User: The target is the sugar 3,4-ketoisomerase QdtA cupin domain-containing protein from an Actinomycetes bacterium.

Target sequence: MKPTQVVVMIDDDAARGRLVATELTTMPFPVKRLFFVSAPGHPVTRGGHVTTCEELVCLISGSALIRTSVMHEHVVQTTEHLLSRAGDSCVLSEGTFIEYELQTPTSEILVFASDTYQPLRSERIPSDD

Starting nanobody, numbered sequentially: QVQLQESGGGLVQAGGSLRLSCAASGIILRSNNVAWYRQTPGKQRERIAIIVGGGMKIYVDSVKGRFTISRDDAKNTMYLQMNSLIPEDTAVYYCNLYDPPFDDGEQFWGRGTQVTVSS

Co-folded model of the target and the binder:
Amino acid sequence: MKPTQVVVMIDDDAARGRLVATELTTMPFPVKRLFFVSAPGHPVTRGGHVTTCEELVCLISGSALIRTSVMHEHVVQTTEHLLSRAGDSCVLSEGTFIEYELQTPTSEILVFASDTYQPLRSERIPSDD
Amino acid sequence: QVQLQESGGGLVQAGGSLRLSCAASGIILRSNNVAWYRQTPGKQRERIAIIVGGGMKIYVDSVKGRFTISRDDAKNTMYLQMNSLIPEDTAVYYCNLYDPPFDDGEQFWGRGTQVTVSS
Repeated sequence: MKPTQVVVMIDDDAARGRLVATELTTMPFPVKRLFFVSAPGHPVTRGGHVTTCEELVCLISGSALIRTSVMHEHVVQTTEHLLSRAGDSCVLSEGTFIEYELQTPTSEILVFASDTYQPLRSERIPSDD
Repeated sequence: QVQLQESGGGLVQAGGSLRLSCAASGIILRSNNVAWYRQTPGKQRERIAIIVGGGMKIYVDSVKGRFTISRDDAKNTMYLQMNSLIPEDTAVYYCNLYDPPFDDGEQFWGRGTQVTVSS
């Protein structure tokens, strides 16, 4: 496991609050989308989907375990990435099954993505009886 | 309107088997994450098995080797084969489907089917 370079700067000041900043040109891919995932006052696991593009997951507060799964030669391989300090990050390739375990009541992550939100991929059909 | 309908639950002796089915209408299963959850009274629903894009099947440790999730795209139905059942498997089982690519899409749930495993 390699240390992750800090791409997102977090400046936390008791008198003035928190500044979270990044220069998009420092990201490992061109960023087209970002989103936050916040715990709802208790630990929770979210995600449960396969990435459709590159993503960088950055811990903003609390603690998060990023669980990734890939199929390798017909075997599912799972890896865990603990983000325990603000600014800790991991980079995800397209085609990775991802879960975000937000481990404290106030845990929050910021995710940068290399593509825009993909519309619904499911086909909807009218009920036919 | 999207509907998910579970069937196949019931009472079974420890060591026995059951096969749960979940038929979907109003939405195509093929392109979605499809999962089975279970819930015991007083606890949160737990995802126990999921099929994701590319056909990858992921199970929680407590059911690995005993349960098999599958999907029949022609019938728009998913299944959970449950073998070597133990009393701790007693729960209401729910099928779940949500639209990729993210968990911020709409989720659909069945009404649930009771599985009771007696010793």

Every structure and binding effect discussed here is a computational prediction, not a measurement.

Suppose the nanobody carries D103N. Is it predicted to become a poorer binder?

Expert: No, about as good as before. In CDR3, Asp103 forms a salt bridge with target Arg46 and a hydrogen bond to the Gly47 backbone. Asn103 only grazes Arg46, while binder Asn32 gains packing against target Ser122. The charge seems dispensable here, and the starting design remains the parent.

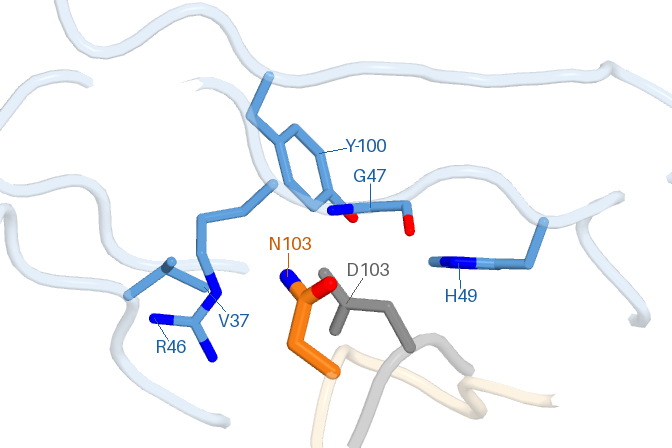
D103N near target Arg46 and Gly47, with the old side chain gray, the new one orange and target residues blue. Each close-up shows one of several predicted models, with close polar atoms joined by dashes; a bond that most other predictions lack is treated as absent in the text.

User: Good or bad for predicted binding: V52I with P101V?

Expert: Bad. In the parent, Val52 of CDR2 rests on target Val50 and Phe97, and Pro101 of CDR3 on target Gln118. The mutant has no reliable pose, so its contacts cannot show which edit is responsible.

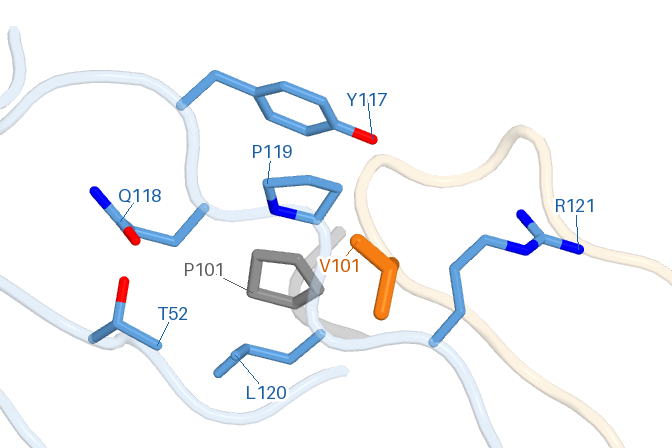
P101V beside target Thr52 and the stretch from Tyr117 to Arg121.

User: Is the computed effect of F102E on affinity positive, negative or null?

Expert: Null. Phe102 in CDR3 lies against target Arg33, Phe35, His49 and Tyr117. Glutamate keeps the His49 and Tyr117 contacts and pairs with Arg33, but sits near the target's negative Glu55. Gains and losses plausibly cancel, and the parent stays.

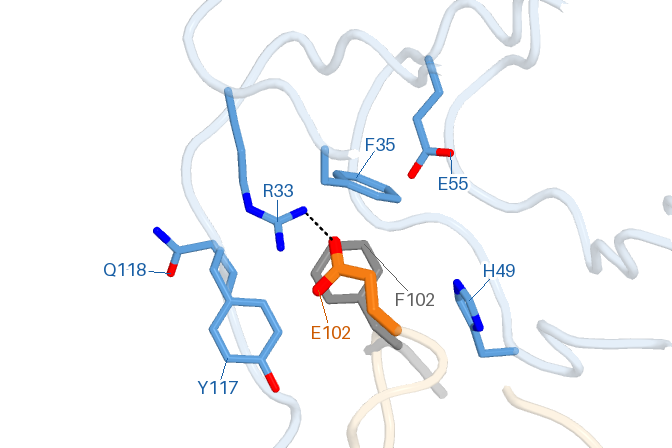
F102E among target Arg33, Phe35, His49, Glu55 and Tyr117.

User: Suppose I28H and V52I are both present. Does predicted binding weaken?

Expert: No, it holds about level, and neither edit is kept. Like Ile28, His28 in CDR1 packs against target Glu123 and Ile125 and bonds backbone to backbone with Glu123. Ile52 keeps target Phe97 but loses Val50. Its tolerance here points toward P101V, or the combination, as the earlier problem.

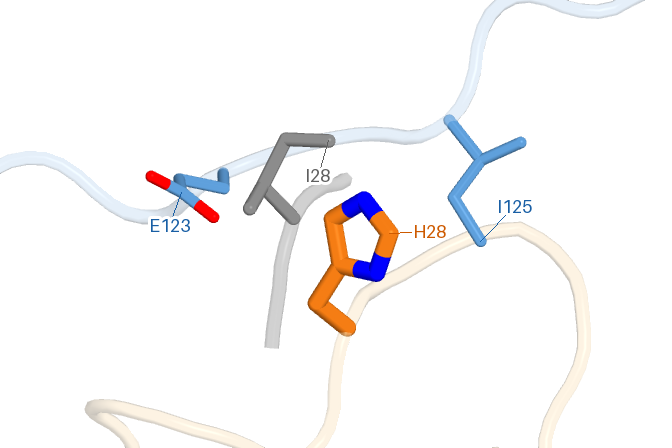
I28H beside target Glu123 and Ile125.

User: Is N32Y with D99N good or bad for modelled binding?

Expert: Neither, so the parent stands. Asn32 in CDR1 and Asp99 in CDR3 both hydrogen-bond to target Ser122, and Asp99 forms a salt bridge with Arg124. Tyr32 merely brushes those residues, and Asn99 rests on target Leu120 instead. Binder Pro101 gains a backbone bond to target His49, while binder Asn33 loses its bond to target Gly48, suggesting an even trade.

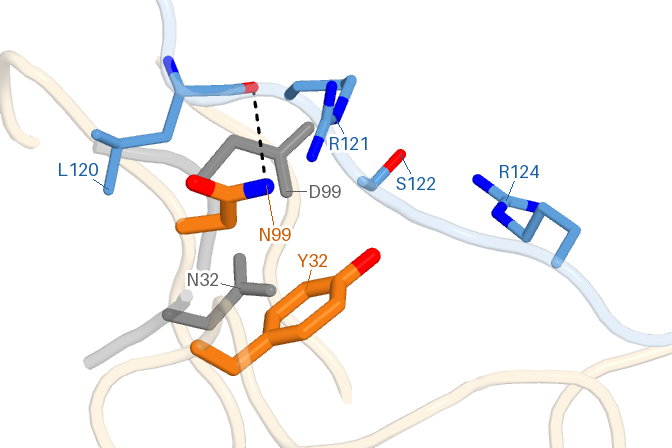
D99N and N32Y near target Leu120, Ser122 and Arg124.

User: What about I50V with V52K: a positive, negative or null prediction?

Expert: Strongly negative, with no dependable pose. The parent's Ile50 and Val52 both cover target Phe97. Shortening one and putting a charge on the other probably spoils this hydrophobic contact, though their effects cannot be separated.

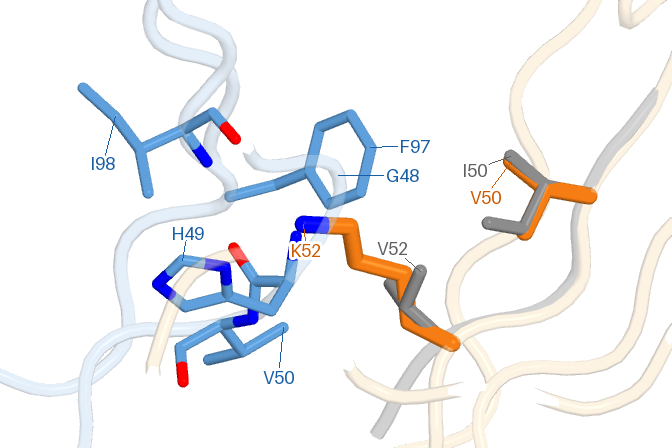
V52K and I50V laid onto the parent's pose, near target Val50 and Phe97.

User: Suppose the mutant has N32Y and F102Y. Is a poorer binder expected?

Expert: No, a better one, and it becomes the parent. Tyr32 packs against target Ser122, replacing asparagine's hydrogen bond. Tyr102 leaves target Arg33, Phe35 and His49 to lie along Tyr117, Gln118 and Pro119, hydrogen-bonding to the Gln118 backbone. Binder Pro101 gains a backbone bond to target His49, while binder Ile27 and Asn33 lose contacts. Tyrosine's hydroxyl may anchor the ring in its new place, but this pair alone cannot assign the credit.

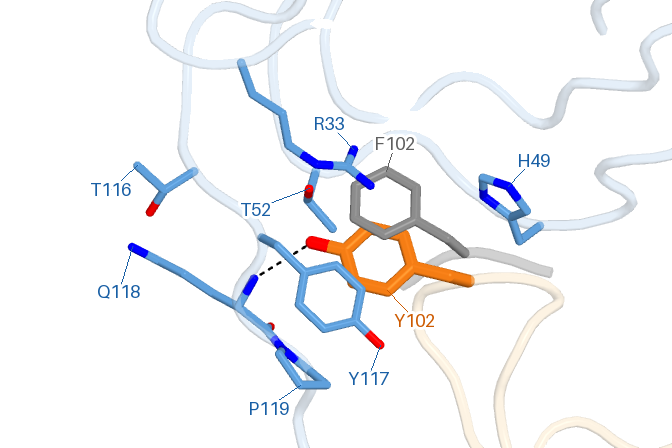
F102Y beside target Tyr117, Gln118 and Pro119.

User: Good or bad in the predictions: I50K with G54N?

Expert: Very bad. In CDR2, Ile50 packs against target Phe97, while Gly54 hardly reaches target Met71. No trustworthy pose emerges. Lysine may suit the hydrophobic patch poorly, but losing glycine's backbone freedom could also matter.

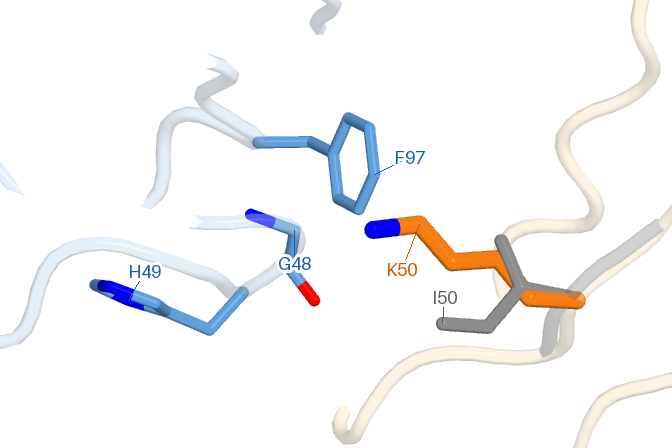
I50K laid onto the parent's pose, near target Gly48, His49 and Phe97.

User: Is the expected effect of P101G positive, negative or null?

Expert: Negative, by a wide margin. Pro101 packs against target Thr52 and Pro119, and its backbone bonds to His49. Glycine holds no lasting contact, and binder Ser31, Tyr32 and Asp99 lose contacts with target Ser122, although Ser31 picks up Glu123. Proline's ring probably both fills space and holds CDR3 in shape.

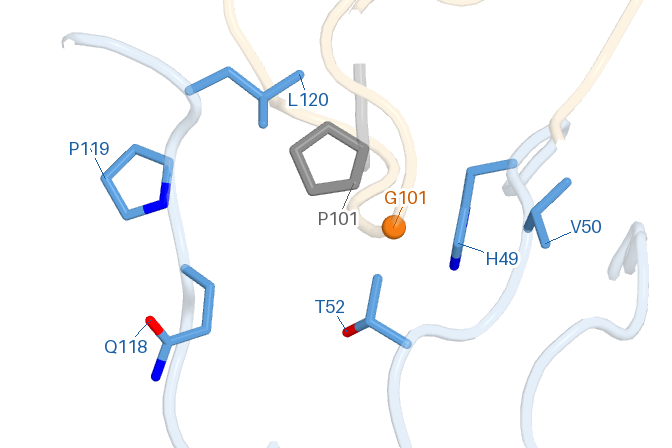
P101G near target His49, Thr52 and Pro119.

User: With V52T, does the nanobody bind less well in the predictions?

Expert: Yes, far less well. Threonine still touches target Val50 and Phe97, but replaces a methyl with a hydroxyl. Binder Met56 loses target Met71, and binder Tyr102 loses target Gln118. Since isoleucine is tolerated in one mutant, the likely problem is polarity against a greasy surface.

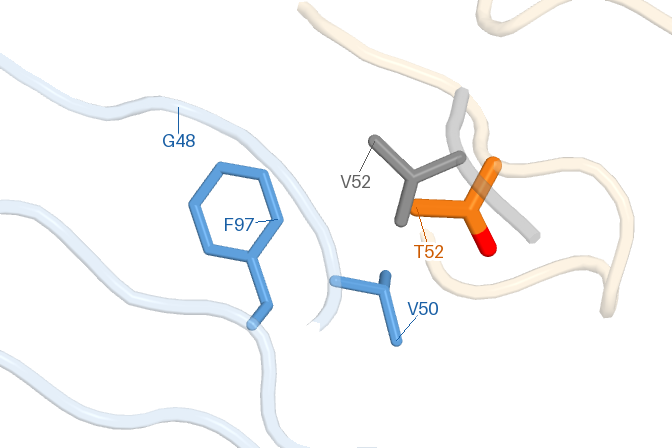
V52T against target Val50 and Phe97.

User: Is D103L good or bad for computed binding?

Expert: Very bad. Leucine gives up aspartate's salt bridge to target Arg46 and its bond to the Gly47 backbone, settling on Tyr117. Binder Pro101 and Tyr102 also lose their hydrogen bonds to the target. Asparagine is neutral in the starting design, so the position may need polarity more than charge, although the parents differ.

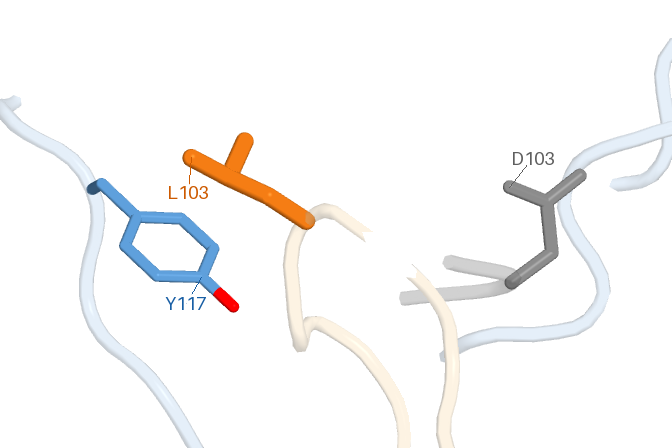
D103L near target Tyr117, with the parent laid onto the mutant's pose.

User: And Y98R: is its predicted effect on affinity positive, negative or null?

Expert: Positive, and this mutant is the new parent. Tyr98 in CDR3 hydrogen-bonds to the backbone of target Gly48, whereas Arg98 has no persistent target contact. The contacts do not explain the gain.

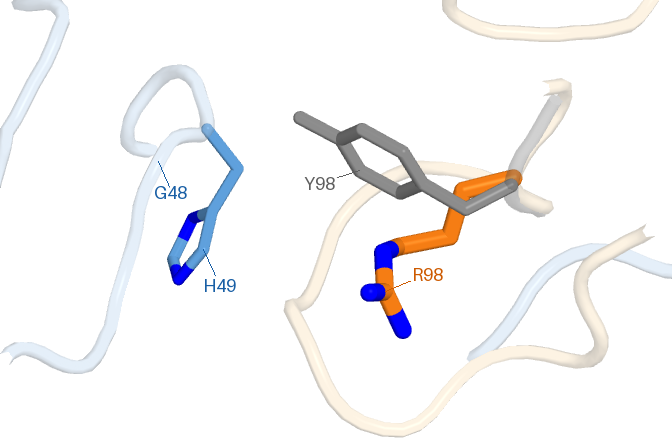
Y98R near target Gly48 and His49.

User: Suppose F108W is added. Is the modelled binding poorer?

Expert: No, much the same, and the edit is not kept. Phe108 in CDR3 only skims target Arg124, and tryptophan finds no stable contact. This position seems peripheral.

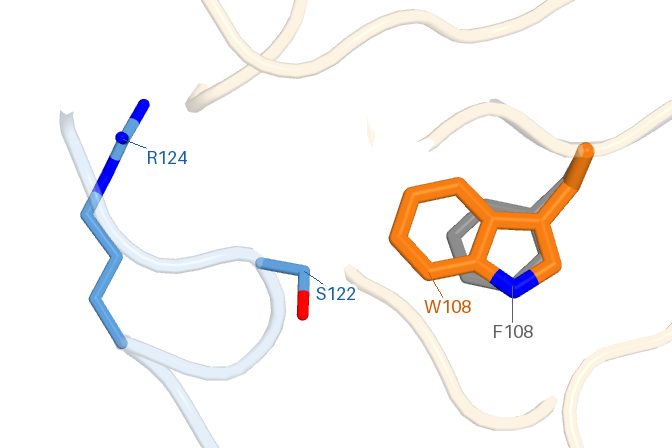
F108W near target Ser122 and Arg124.

User: Good or bad for expected binding: Y102F?

Expert: Bad, so tyrosine stays. Without the hydroxyl, the bond to the target's Gln118 backbone disappears, and the ring shifts from Gln118 and Pro119 back to Phe35 and His49, keeping Tyr117. Binder Arg98 gains a bond to target Gly47, but binder Met56 loses target Phe97. This isolated reversal supports a real contribution from Tyr102 to the earlier predicted gain.

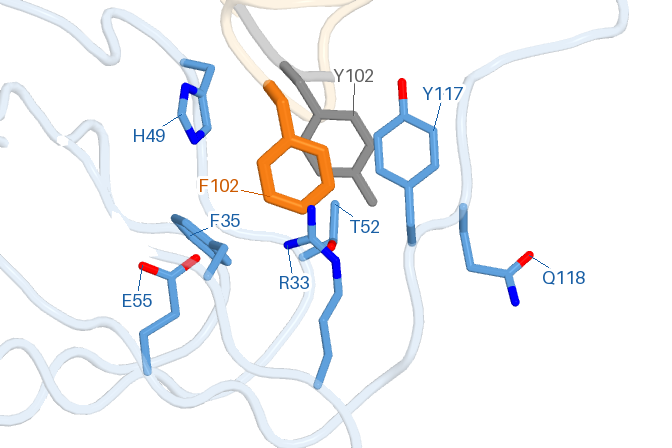
Y102F among target Phe35, His49, Tyr117 and Gln118.

User: Does D99N alone have a positive, negative or null effect on computed affinity?

Expert: Positive, and it is carried forward. Asp99 hydrogen-bonds to target Ser122; Asn99 packs against it and bonds to the Leu120 backbone. Binder Tyr32, Pro101 and Glu106 gain contacts with target Glu123, Leu120 and Ser122, respectively. Unlike aspartate, the amide can donate a hydrogen bond, which may help. The same edit with N32Y is neutral in the starting design, so its benefit seems to depend on Tyr102, Arg98 or both.

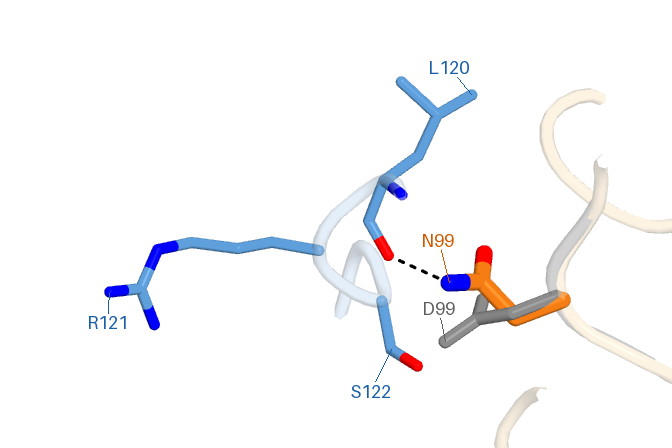
D99N beside target Leu120, Arg121 and Ser122.

User: Which design is best overall, and what does this target want?

Expert: The best carries N32Y, Y98R, D99N and F102Y. It has a confidently modelled interface and is predicted to bind far better than the start.

Final sequence: QVQLQESGGGLVQAGGSLRLSCAASGIILRSYNVAWYRQTPGKQRERIAIIVGGGMKIYVDSVKGRFTISRDDAKNTMYLQMNSLIPEDTAVYYCNLRNPPYDDGEQFWGRGTQVTVSS

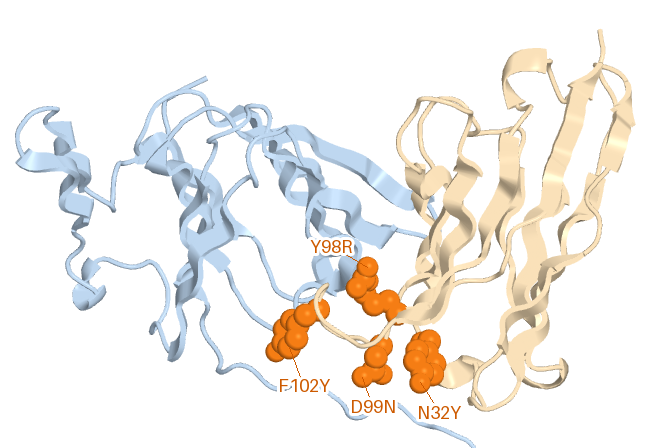
The final complex, with the target pale blue, the binder pale orange and side chains that differ from the start as orange spheres.

The predictions favor hydrophobic side chains over the target's Phe97 patch, supplied by binder Ile50, Val52, Met56 and Ile58, with framework Arg47 pairing with target Glu99.

In CDR3, they favor Pro101 against target His49 and Thr52, Tyr102 bonding to the target's Gln118 backbone, and a polar residue at 103, where aspartate meets target Arg46. Asn99 suits the target's Leu120 backbone in this setting, and Arg98 is favored for unclear reasons.

Along the target loop from Ser122 to Ile125, the modelled grip comes from backbone bonds by binder Gly26 and Ile28, contacts from Ser31 and Tyr32, and the salt bridge from Glu106 to target Arg124.

The predictions argue against threonine at binder position 52, glycine at 101, leucine at 103 and removing the hydroxyl of Tyr102. Lysine at 50 or 52 and valine at 101 also look risky, though each appears only alongside another edit.